# Minibinder variants against a Streptomyces endonuclease/exonuclease/phosphatase family protein

A histidine on a loop of the target lies against both helices of a 72-residue minibinder. The target is an endonuclease/exonuclease/phosphatase family protein from Streptomyces, and the sequence shown may be one domain of it. All structures and binding outcomes here are computed, not measured.

Target sequence: MTPRDLCVVSYNTLNGGRDRDGSPHRLTTQLEILKELAPDVLCLQEAKRWDENGGEQVNAVAAALDMEPRLARSASHGCHLITLVRPPRVRFLRFYPDIAEGNFHHTVSRAILQVEGVETPLHVLHTHLDPFSPRDRVAEAGWLTPYGDRDDTLLVGDLNTEAPRDPEPTSWDWLPPTQYASHRIQHPDGNYGDLDKAAMSALLTAGFIDPAADLELPFARTAGHWHPGDRDHRSDYILTTNHLSWQMQSYTVIDTPRARDAADHLPVVAHLHRTF

Starting binder: MIELEPVSEEAAVLLEQLKEIEKEMDAIEDQGDADGNPEYRALDKAYRKIYRKARRIYDKHKYGEGYKYPVF

A model of the two together, with the target as the first chain:
């Protein structure tokens, strides 16, 4: 790996890769995948209760990956965010675990990173947007839109929204009516319309770039594989600002049998390159 | 900041309340009944309300009196 190449990964681990019985089998598989990817920057969502026992679980995962961690405490049921970097290539200059002061359902962190040999810092906004309320998700996006025109900034995580370019469902049989409010646009007359993508639309309007759209990539789900009948969709992203001095070389989703068995989300991988 | 500490009697009470709510939410999750469950959503709302209060107490202790949410 050259000093001008950077690998960024986002991964919703589903309860920190532990099953209800406490089994770490999924986490073991997730670590194998992550070791092979060898990220320089790693954003994990749903690191459930990894704050406990002085961060023992965070420290164990970080050691297994040869990375330095920062925990951002979630306001919801201990489902924390972990941002990790690989020294000496990448170092934290500063870390804000919550730039919205508890107003997010989970949290939103901001990492300011030094990449070895690169003068300008890289900023990583890391979040897990509201899973229940499209309206609250738009409000959360509003905390992020001011960053949309900033230099060298990434917005990474499970955004719980599809993008405007993604296909609409052909029917609603996959979605029970009790869940329409968490997924669909509700019009003023009370009727439901298409999928609610307003949070993503706000981010894109503000200047964030969806690399899959920018590179004209074919659709690649980040979720939908976990249960029979689930709908394939994108929920996980590594968005950039339009003033990025790094060039997106590739943007992929790891959709292998091993990854499908490890969580209900798939890892998203961005490879960035900087010419000087 | 790995764990919120019980920096006062009020904070300690709130942290114990959070632990109790976590147990109730875990029980619903263990039954596979969290998605679309109004009891689960009510517990999550209560959790977040108590968490915000505990967080404000902790932030004042750590960063001092007069601490306000940062703006960007």
């Amino acid at each position: 790996m050259t000093p001008r190449d950077l690998c960024v990964v986002s991964y919703n681990t589903l309860n920190g890769g532990r099953d209800r019985d406490g089994s770490p089998h999924r986490l073991t598989t997730q670590l194998e995948i992550l070791k092979e990817l060898a990220p320089d920057v790693l954003c994990l969502q749903e690191a459930k209760r990894w704050d406990e026992n002085g961060g023992e679980q965070v420290n164990a995962v970080a050691a297994a990956l040869d990375m330095e961690p920062r925990l951002a405490r979630s306001a919801s049921h201990g489902c924390h965010l972990i941002t990790l970097v690989r020294p000496p290539r990448v170092r934290f200059l500063r870390f804000y675990p919550d730039i919205a002061e508890g107003n997010f359902h989970h949290t939103v962190s901001r990492a300011i990173l030094q990449v070895e040999g690169v003068e300008t810092p890289l900023h990583v906004l890391h979040t897990h947007l509201d899973p229940f309320s499209p309206r609250d998700r738009v409000a959360e996006a509003g905390w992020l839109t001011p960053y949309g025109d900033r230099d060298d900034t990434l917005l990474v995580g499970d955004l719980n929204t599809e993008a405007p370019r993604d296909p609409e469902p052909t029917s609603w049989d996959w979605l029970p009516p009790t869940q329409y409010a968490s997924h669909r646009i509700q019009h003023p007359d009370g009727n439901y319309g298409d999928l609610d993508k307003a949070a993503m639309s706000a981010l894109l309007t503000a200047g964030f770039i969806d690399p899959a759209a920018d590179l004209e990539l074919p659709f690649a789900r980040t979720a939908g594989h976990w249960h029979p009948g689930d709908r394939d969709h994108r929920s996980d992203y590594i968005l950039t600002t339009n003033h990025l001095s790094w060039q997106m070389q590739s943007y992929t989703v790891i959709d292998t049998p091993r990854a499908r068995d490890a969580a209900d989300h798939l890892p998203v991988v961005a490879h960035l390159h900087r010419t000087f | 900041m790995i764990e919120l500490e019980p920096v006062s009697e009020e904070a300690a009470v709130l942290l114990e309340q959070l632990k109790e709510i976590e147990k109730e939410m875990d029980a619903i999750e263990d039954q596979g009944d969290a998605d679309g469950n109004p009891e689960y959503r009510a517990l999550d709302k209560a959790y977040r309300k108590i968490y915000r209060k505990a967080r404000r107490i902790y932030d004042k202790h750590k960063y001092g009196e007069g601490y306000k949410y940062p703006v960007f």

That histidine is target H77. Each step mutates the parent sequence, meaning the best binder up to that point, and is compared with it.

## 1. Y51→M and F72→V

In silico, the affinity of the Y51→M, F72→V variant falls far below the parent's. In the parent, binder Y51 on helix 2 rests against target R73, S74 and A75, and the C-terminal F72 meets target Y147. Both aromatic rings are lost together and the variant cannot be placed reliably, so neither mutation can be singled out. The parent stays.

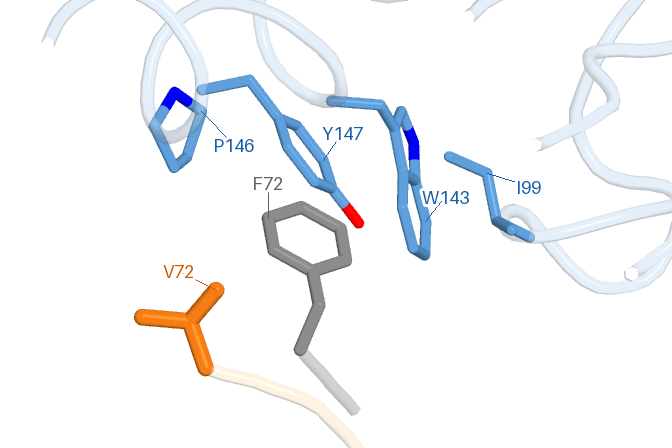
F72→V laid onto the parent's pose near target I99, W143, P146 and Y147, with the old side chain gray, the new one orange and target residues blue. The close-ups each come from a single predicted structure, whose polar contacts are dashed; a bond that most other predictions lack is treated as absent in the text.

## 2. Y40→R and R55→M

The Y40→R, R55→M variant should, by prediction, bind less tightly than the parent. On binder helix 2, Y40 only grazes target H77, while R55 forms a salt bridge with target D98. Methionine cannot keep that charge pair, but the variant's pose is uncertain and either change could be responsible. Neither is kept.

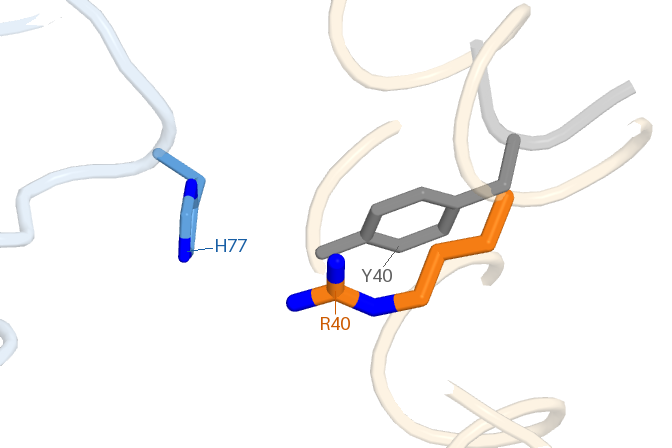
Y40→R beside target H77.

## 3. D30→E

The computed effect of D30→E is to reduce binding. Binder D30, on helix 1, hydrogen-bonds through its backbone to target R20, whereas E30 simply lies against that arginine. The charge is unchanged, and the contacts do not show why an extra methylene costs a backbone bond. D30 stays.

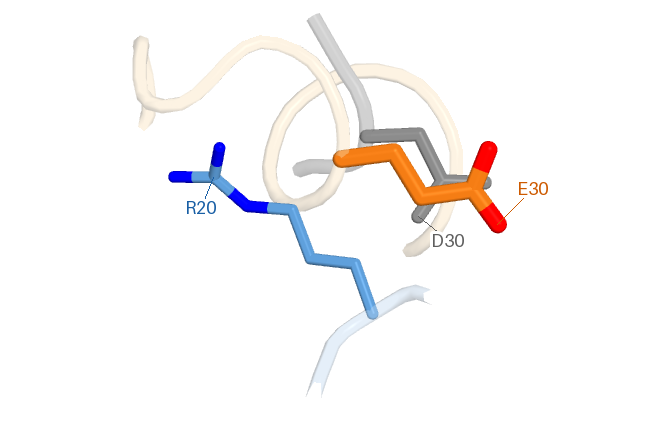
D30→E beside target R20.

## 4. D30→E and P70→Y

The D30→E, P70→Y variant probably binds less strongly, according to the model. In the parent, binder D30 has its backbone bond to target R20, and P70 in the tail makes no lasting contact. The variant has no dependable pose. D30→E is already unfavorable alone, and P70→Y does not rescue it, so both are dropped.

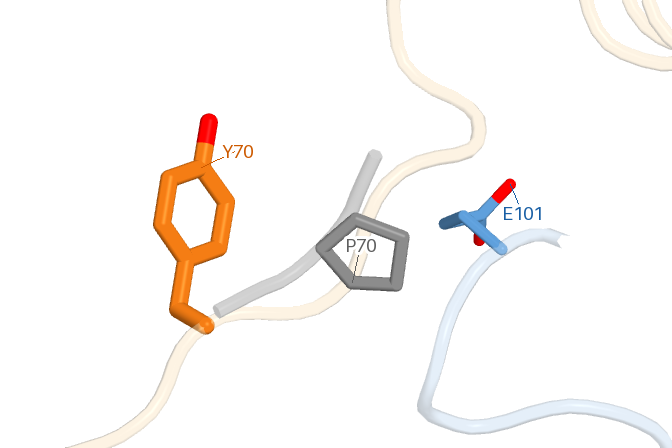
P70→Y laid onto the parent's pose near target E101.

## 5. D35→M

D35→M is classed as affinity-enhancing in the prediction. Binder D35, in the loop between the helices, hardly reaches target Q179. M35 settles against target P131 and F132, and elsewhere binder D26 gains a salt bridge to target R20. A flexible nonpolar side chain plausibly suits these two rings better than a carboxylate, which prefers to stay in water. This variant becomes the parent sequence.

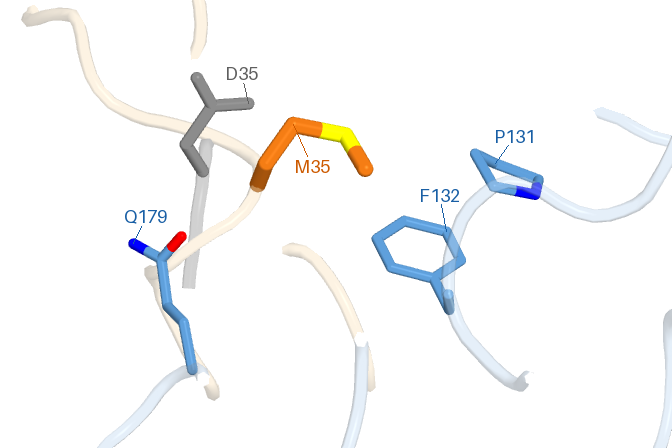
D35→M with target P131, F132 and Q179.

## 6. E3→Q and D44→Y

With E3→Q and D44→Y, computed affinity declines steeply. Binder E3, near the N-terminus, lies against target D51 and E52 and hydrogen-bonds to the backbone of N53 and G54. Binder D44, on helix 2, hydrogen-bonds to target S76. An amide may accept those backbone bonds less well, and tyrosine may crowd S76, but there is no trustworthy pose to check either idea. The parent is unchanged.

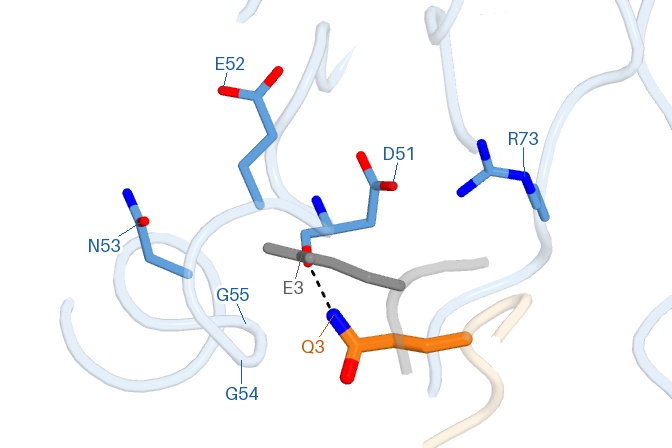
E3→Q with target D51, E52, N53 and G54.

## 7. E3→Y and Y47→Q

The E3→Y, Y47→Q variant is expected to bind far less tightly. Binder Y3 loses the hold that E3 has on the target's D51–G54 loop, and neighboring I2 loses its backbone hydrogen bond to target R73. On helix 2, Y47 covers target A75, S76 and H77. Q47 still meets the first two but trades packing against H77 for a bond to its backbone.

Binder E22 and D26 gain contacts with H77, evidently without making up the loss. The damage could come from either mutation, and both are discarded.

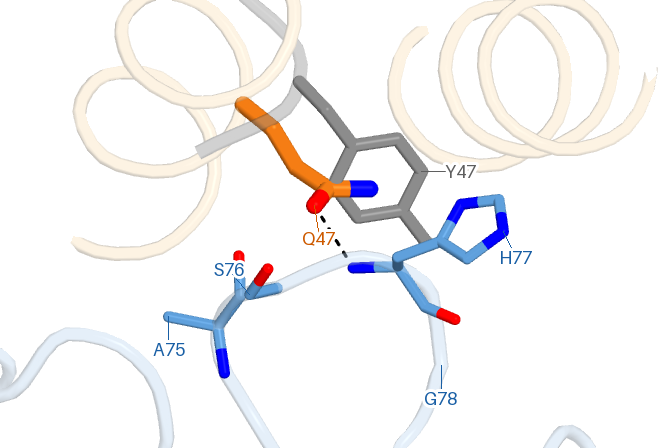
Y47→Q with target A75, S76, H77 and G78.

## 8. Y51→L and F72→E

What Y51→L and F72→E do to predicted binding is reduce it sharply. In this parent, binder Y51 contacts target S74 and A75, while F72 leans on target R110 and bonds through its backbone to target Y147. Leucine may be a poor substitute for a flat ring, but the model settles on no clear arrangement and the two effects cannot be separated. The parent stays.

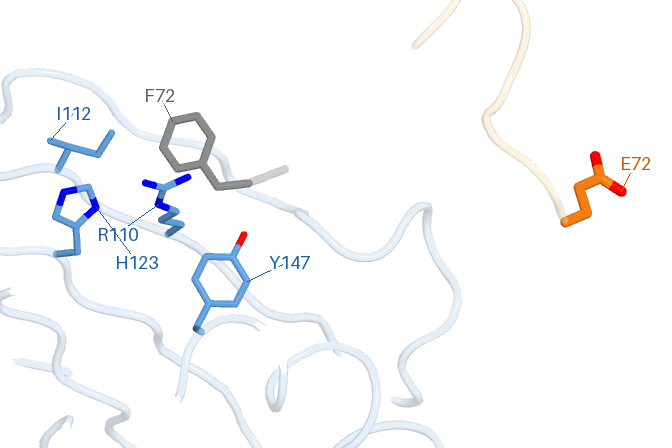
F72→E laid onto the parent's pose near target R110, I112, H123 and Y147.

## 9. D30→Q and R52→E

The D30→Q, R52→E variant probably binds about as strongly as the parent, as modelled. Binder D30 has a salt bridge to target R20 in this parent, and Q30 keeps only the packing. Binder R52, on helix 2, hydrogen-bonds to the backbone of target G102 and F104, whereas E52 finds no regular partner.

Elsewhere, binder E3 and D26 lose some packing, and R55 gains a salt bridge to target D98 that may offset the losses. Neither mutation is carried forward.

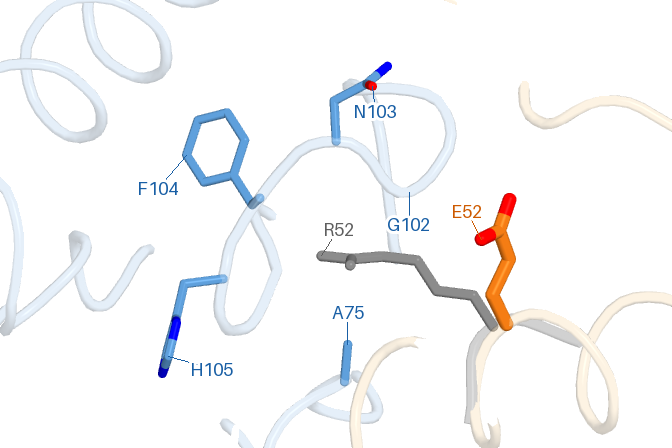
R52→E with target A75, G102, F104 and H105.

## 10. Y47→L and R52→E

The prediction classes Y47→L with R52→E as strongly affinity-reducing. The binder gives up the ring lying on target A75, S76 and H77 and the arginine bonded to target G102 and F104, and its placement becomes uncertain. Because R52→E is tolerated in step 9, suspicion falls on Y47→L, although it is not tested alone. Both are dropped.

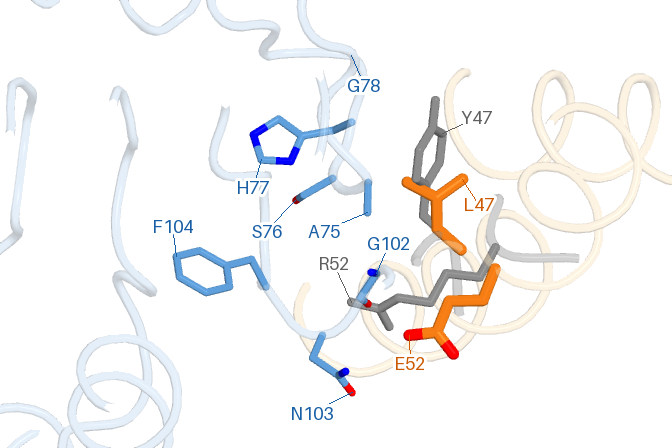
Y47→L and R52→E with target A75, S76, H77, G102 and F104.

## 11. R55→E

In silico, the R55→E variant's affinity is on par with the parent's. Binder R55 only brushes target R73 here. E55 forms a salt bridge with it, as does binder D59 one helical turn along. The new pairs bring no clear benefit, perhaps because exposed salt bridges barely repay the cost of shedding water. The parent keeps R55.

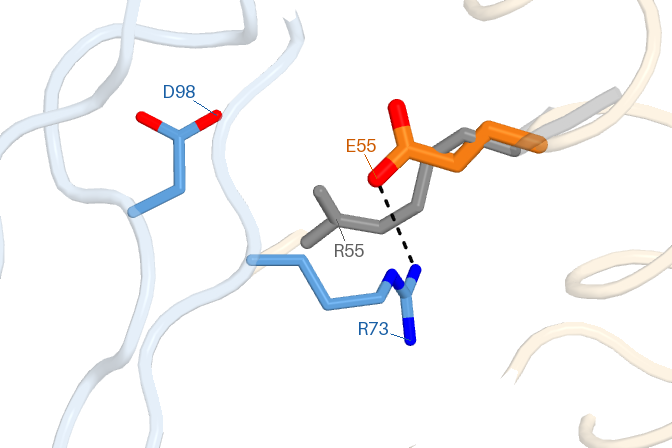
R55→E with target R73 and D98.

## 12. R55→H

The R55→H variant is predicted to bind far less tightly. H55 and binder Y51 both come to rest on target R73, but binder L4 loses its contact there, and D26 loses its packing and salt bridge with target R20. A ring at position 55 may disturb how the binder sits around R73, though the contacts hardly explain so large a drop. The mutation is discarded.

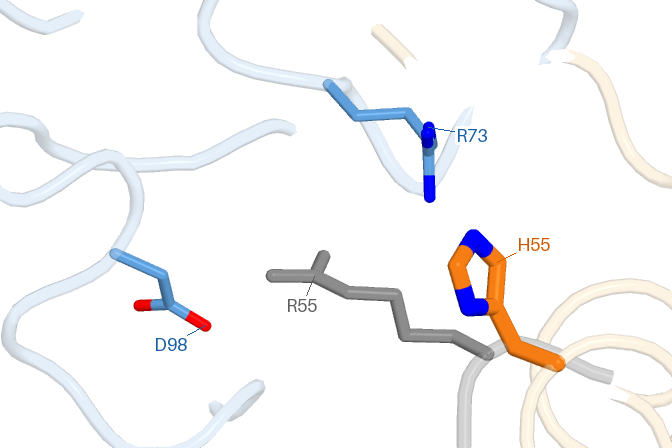
R55→H with target R73 and D98.

## 13. E22→S and R55→E

The modelled effect of E22→S with R55→E is to improve binding. Binder E22, on helix 1, forms a salt bridge with target R49 but sits near the like-charged target E52. S22 avoids that repulsion and hydrogen-bonds to target R49 and H77. Where R55 only skims target R73, E55 lies along it and pairs with its charge.

Other contacts shift too: binder I2 reaches target L71 and binder E29 bonds to H77, while binder D26 loses its bridge to target K48. Since R55→E alone is neutral in the same parent, the gain points to E22→S, possibly in cooperation with E55. Both enter the parent sequence.

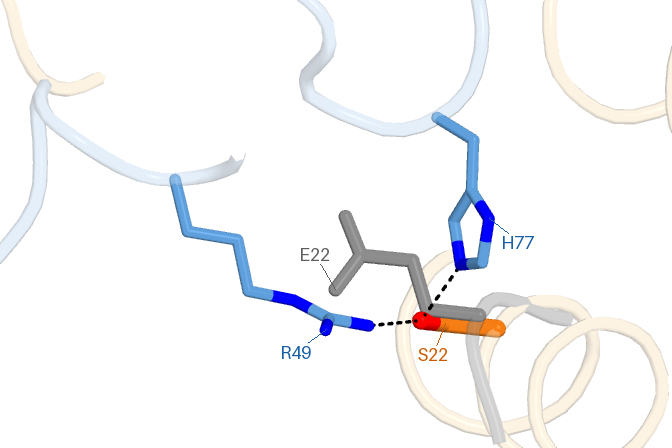
E22→S with target R49 and H77.

## 14. F72→V

The F72→V variant probably binds as strongly as the parent, by computation. Binder F72 has no persistent contact in this parent, and V72 touches target R110 to little effect. This tolerance suggests that Y51→M is the costly change in step 1, although the parents differ. F72 is retained.

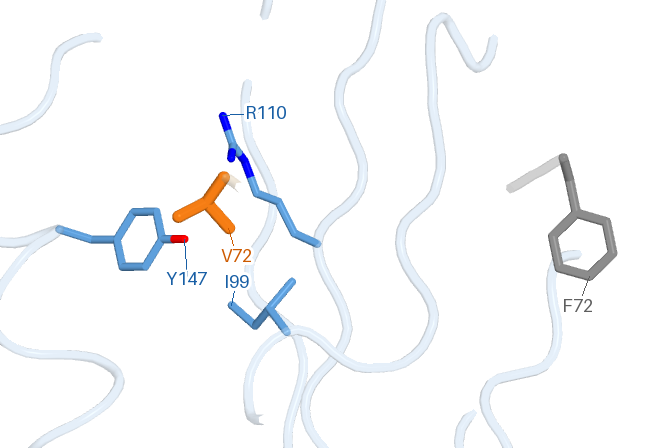
F72→V, with the old binder laid onto the new pose, near target I99, R110 and Y147.

## 15. E55→W

E55→W is classed as strongly affinity-reducing in the model. W55 still lies against target R73 but cannot form the salt bridge. Binder I2 loses target L71, binder L4 loses R73, and binder R48 loses its hydrogen bond to target H105. As with histidine, a ring here coincides with L4 leaving R73, which suggests that it unsettles the binder's N-terminal segment. E55 stays.

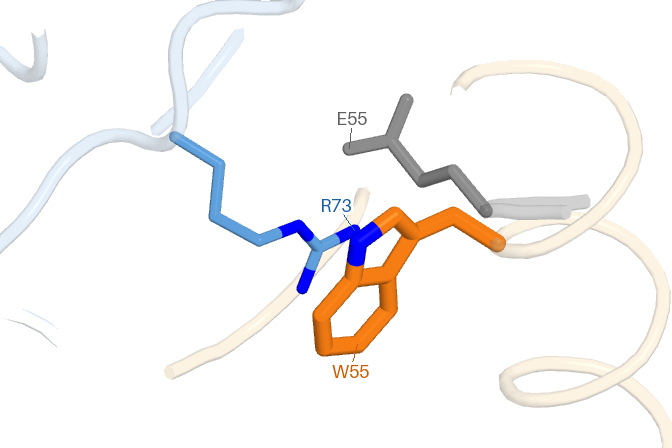
E55→W beside target R73.

## The resulting design

The best design is the step 13 variant, carrying E22→S, D35→M and R55→E. Its predicted binding is far better than the starting binder's, and its interface is modelled with confidence.

Final binder: MIELEPVSEEAAVLLEQLKEISKEMDAIEDQGDAMGNPEYRALDKAYRKIYRKAERIYDKHKYGEGYKYPVF

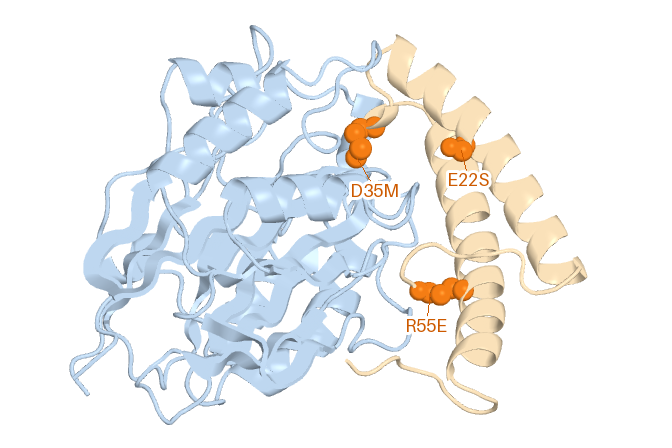
The whole final complex, with the target pale blue, the binder pale orange and the side chains changed by E22→S, D35→M and R55→E as orange spheres.

## What this target wants from a binder

The predictions favor a binder that covers the target's R73–H77 loop with helix 2, using Y47, R48 and Y51 for packing and D44 for hydrogen bonding. Binder I2, E3 and L4 extend the interface to target D51–N53, L71 and R73. Every variant that replaces E3, D44, Y47 or Y51 fares much worse, so these are best kept, although each is changed only alongside another mutation.

On helix 1, the favored arrangement sets acidic D26, E29 and D30 against target R49, K48 and R20, respectively, with a small, neutral hydrogen-bonding residue at position 22. Position 35 does better with a nonpolar side chain that reaches target P131 and F132. Acidic residues at 55 and 59 complement target R73, though that pairing alone brings no predicted gain. Positions 52 and 72 appear more forgiving.

The predictions argue against glutamate at binder position 30, a negative charge at 22 close to target E52, and aromatic rings at 55.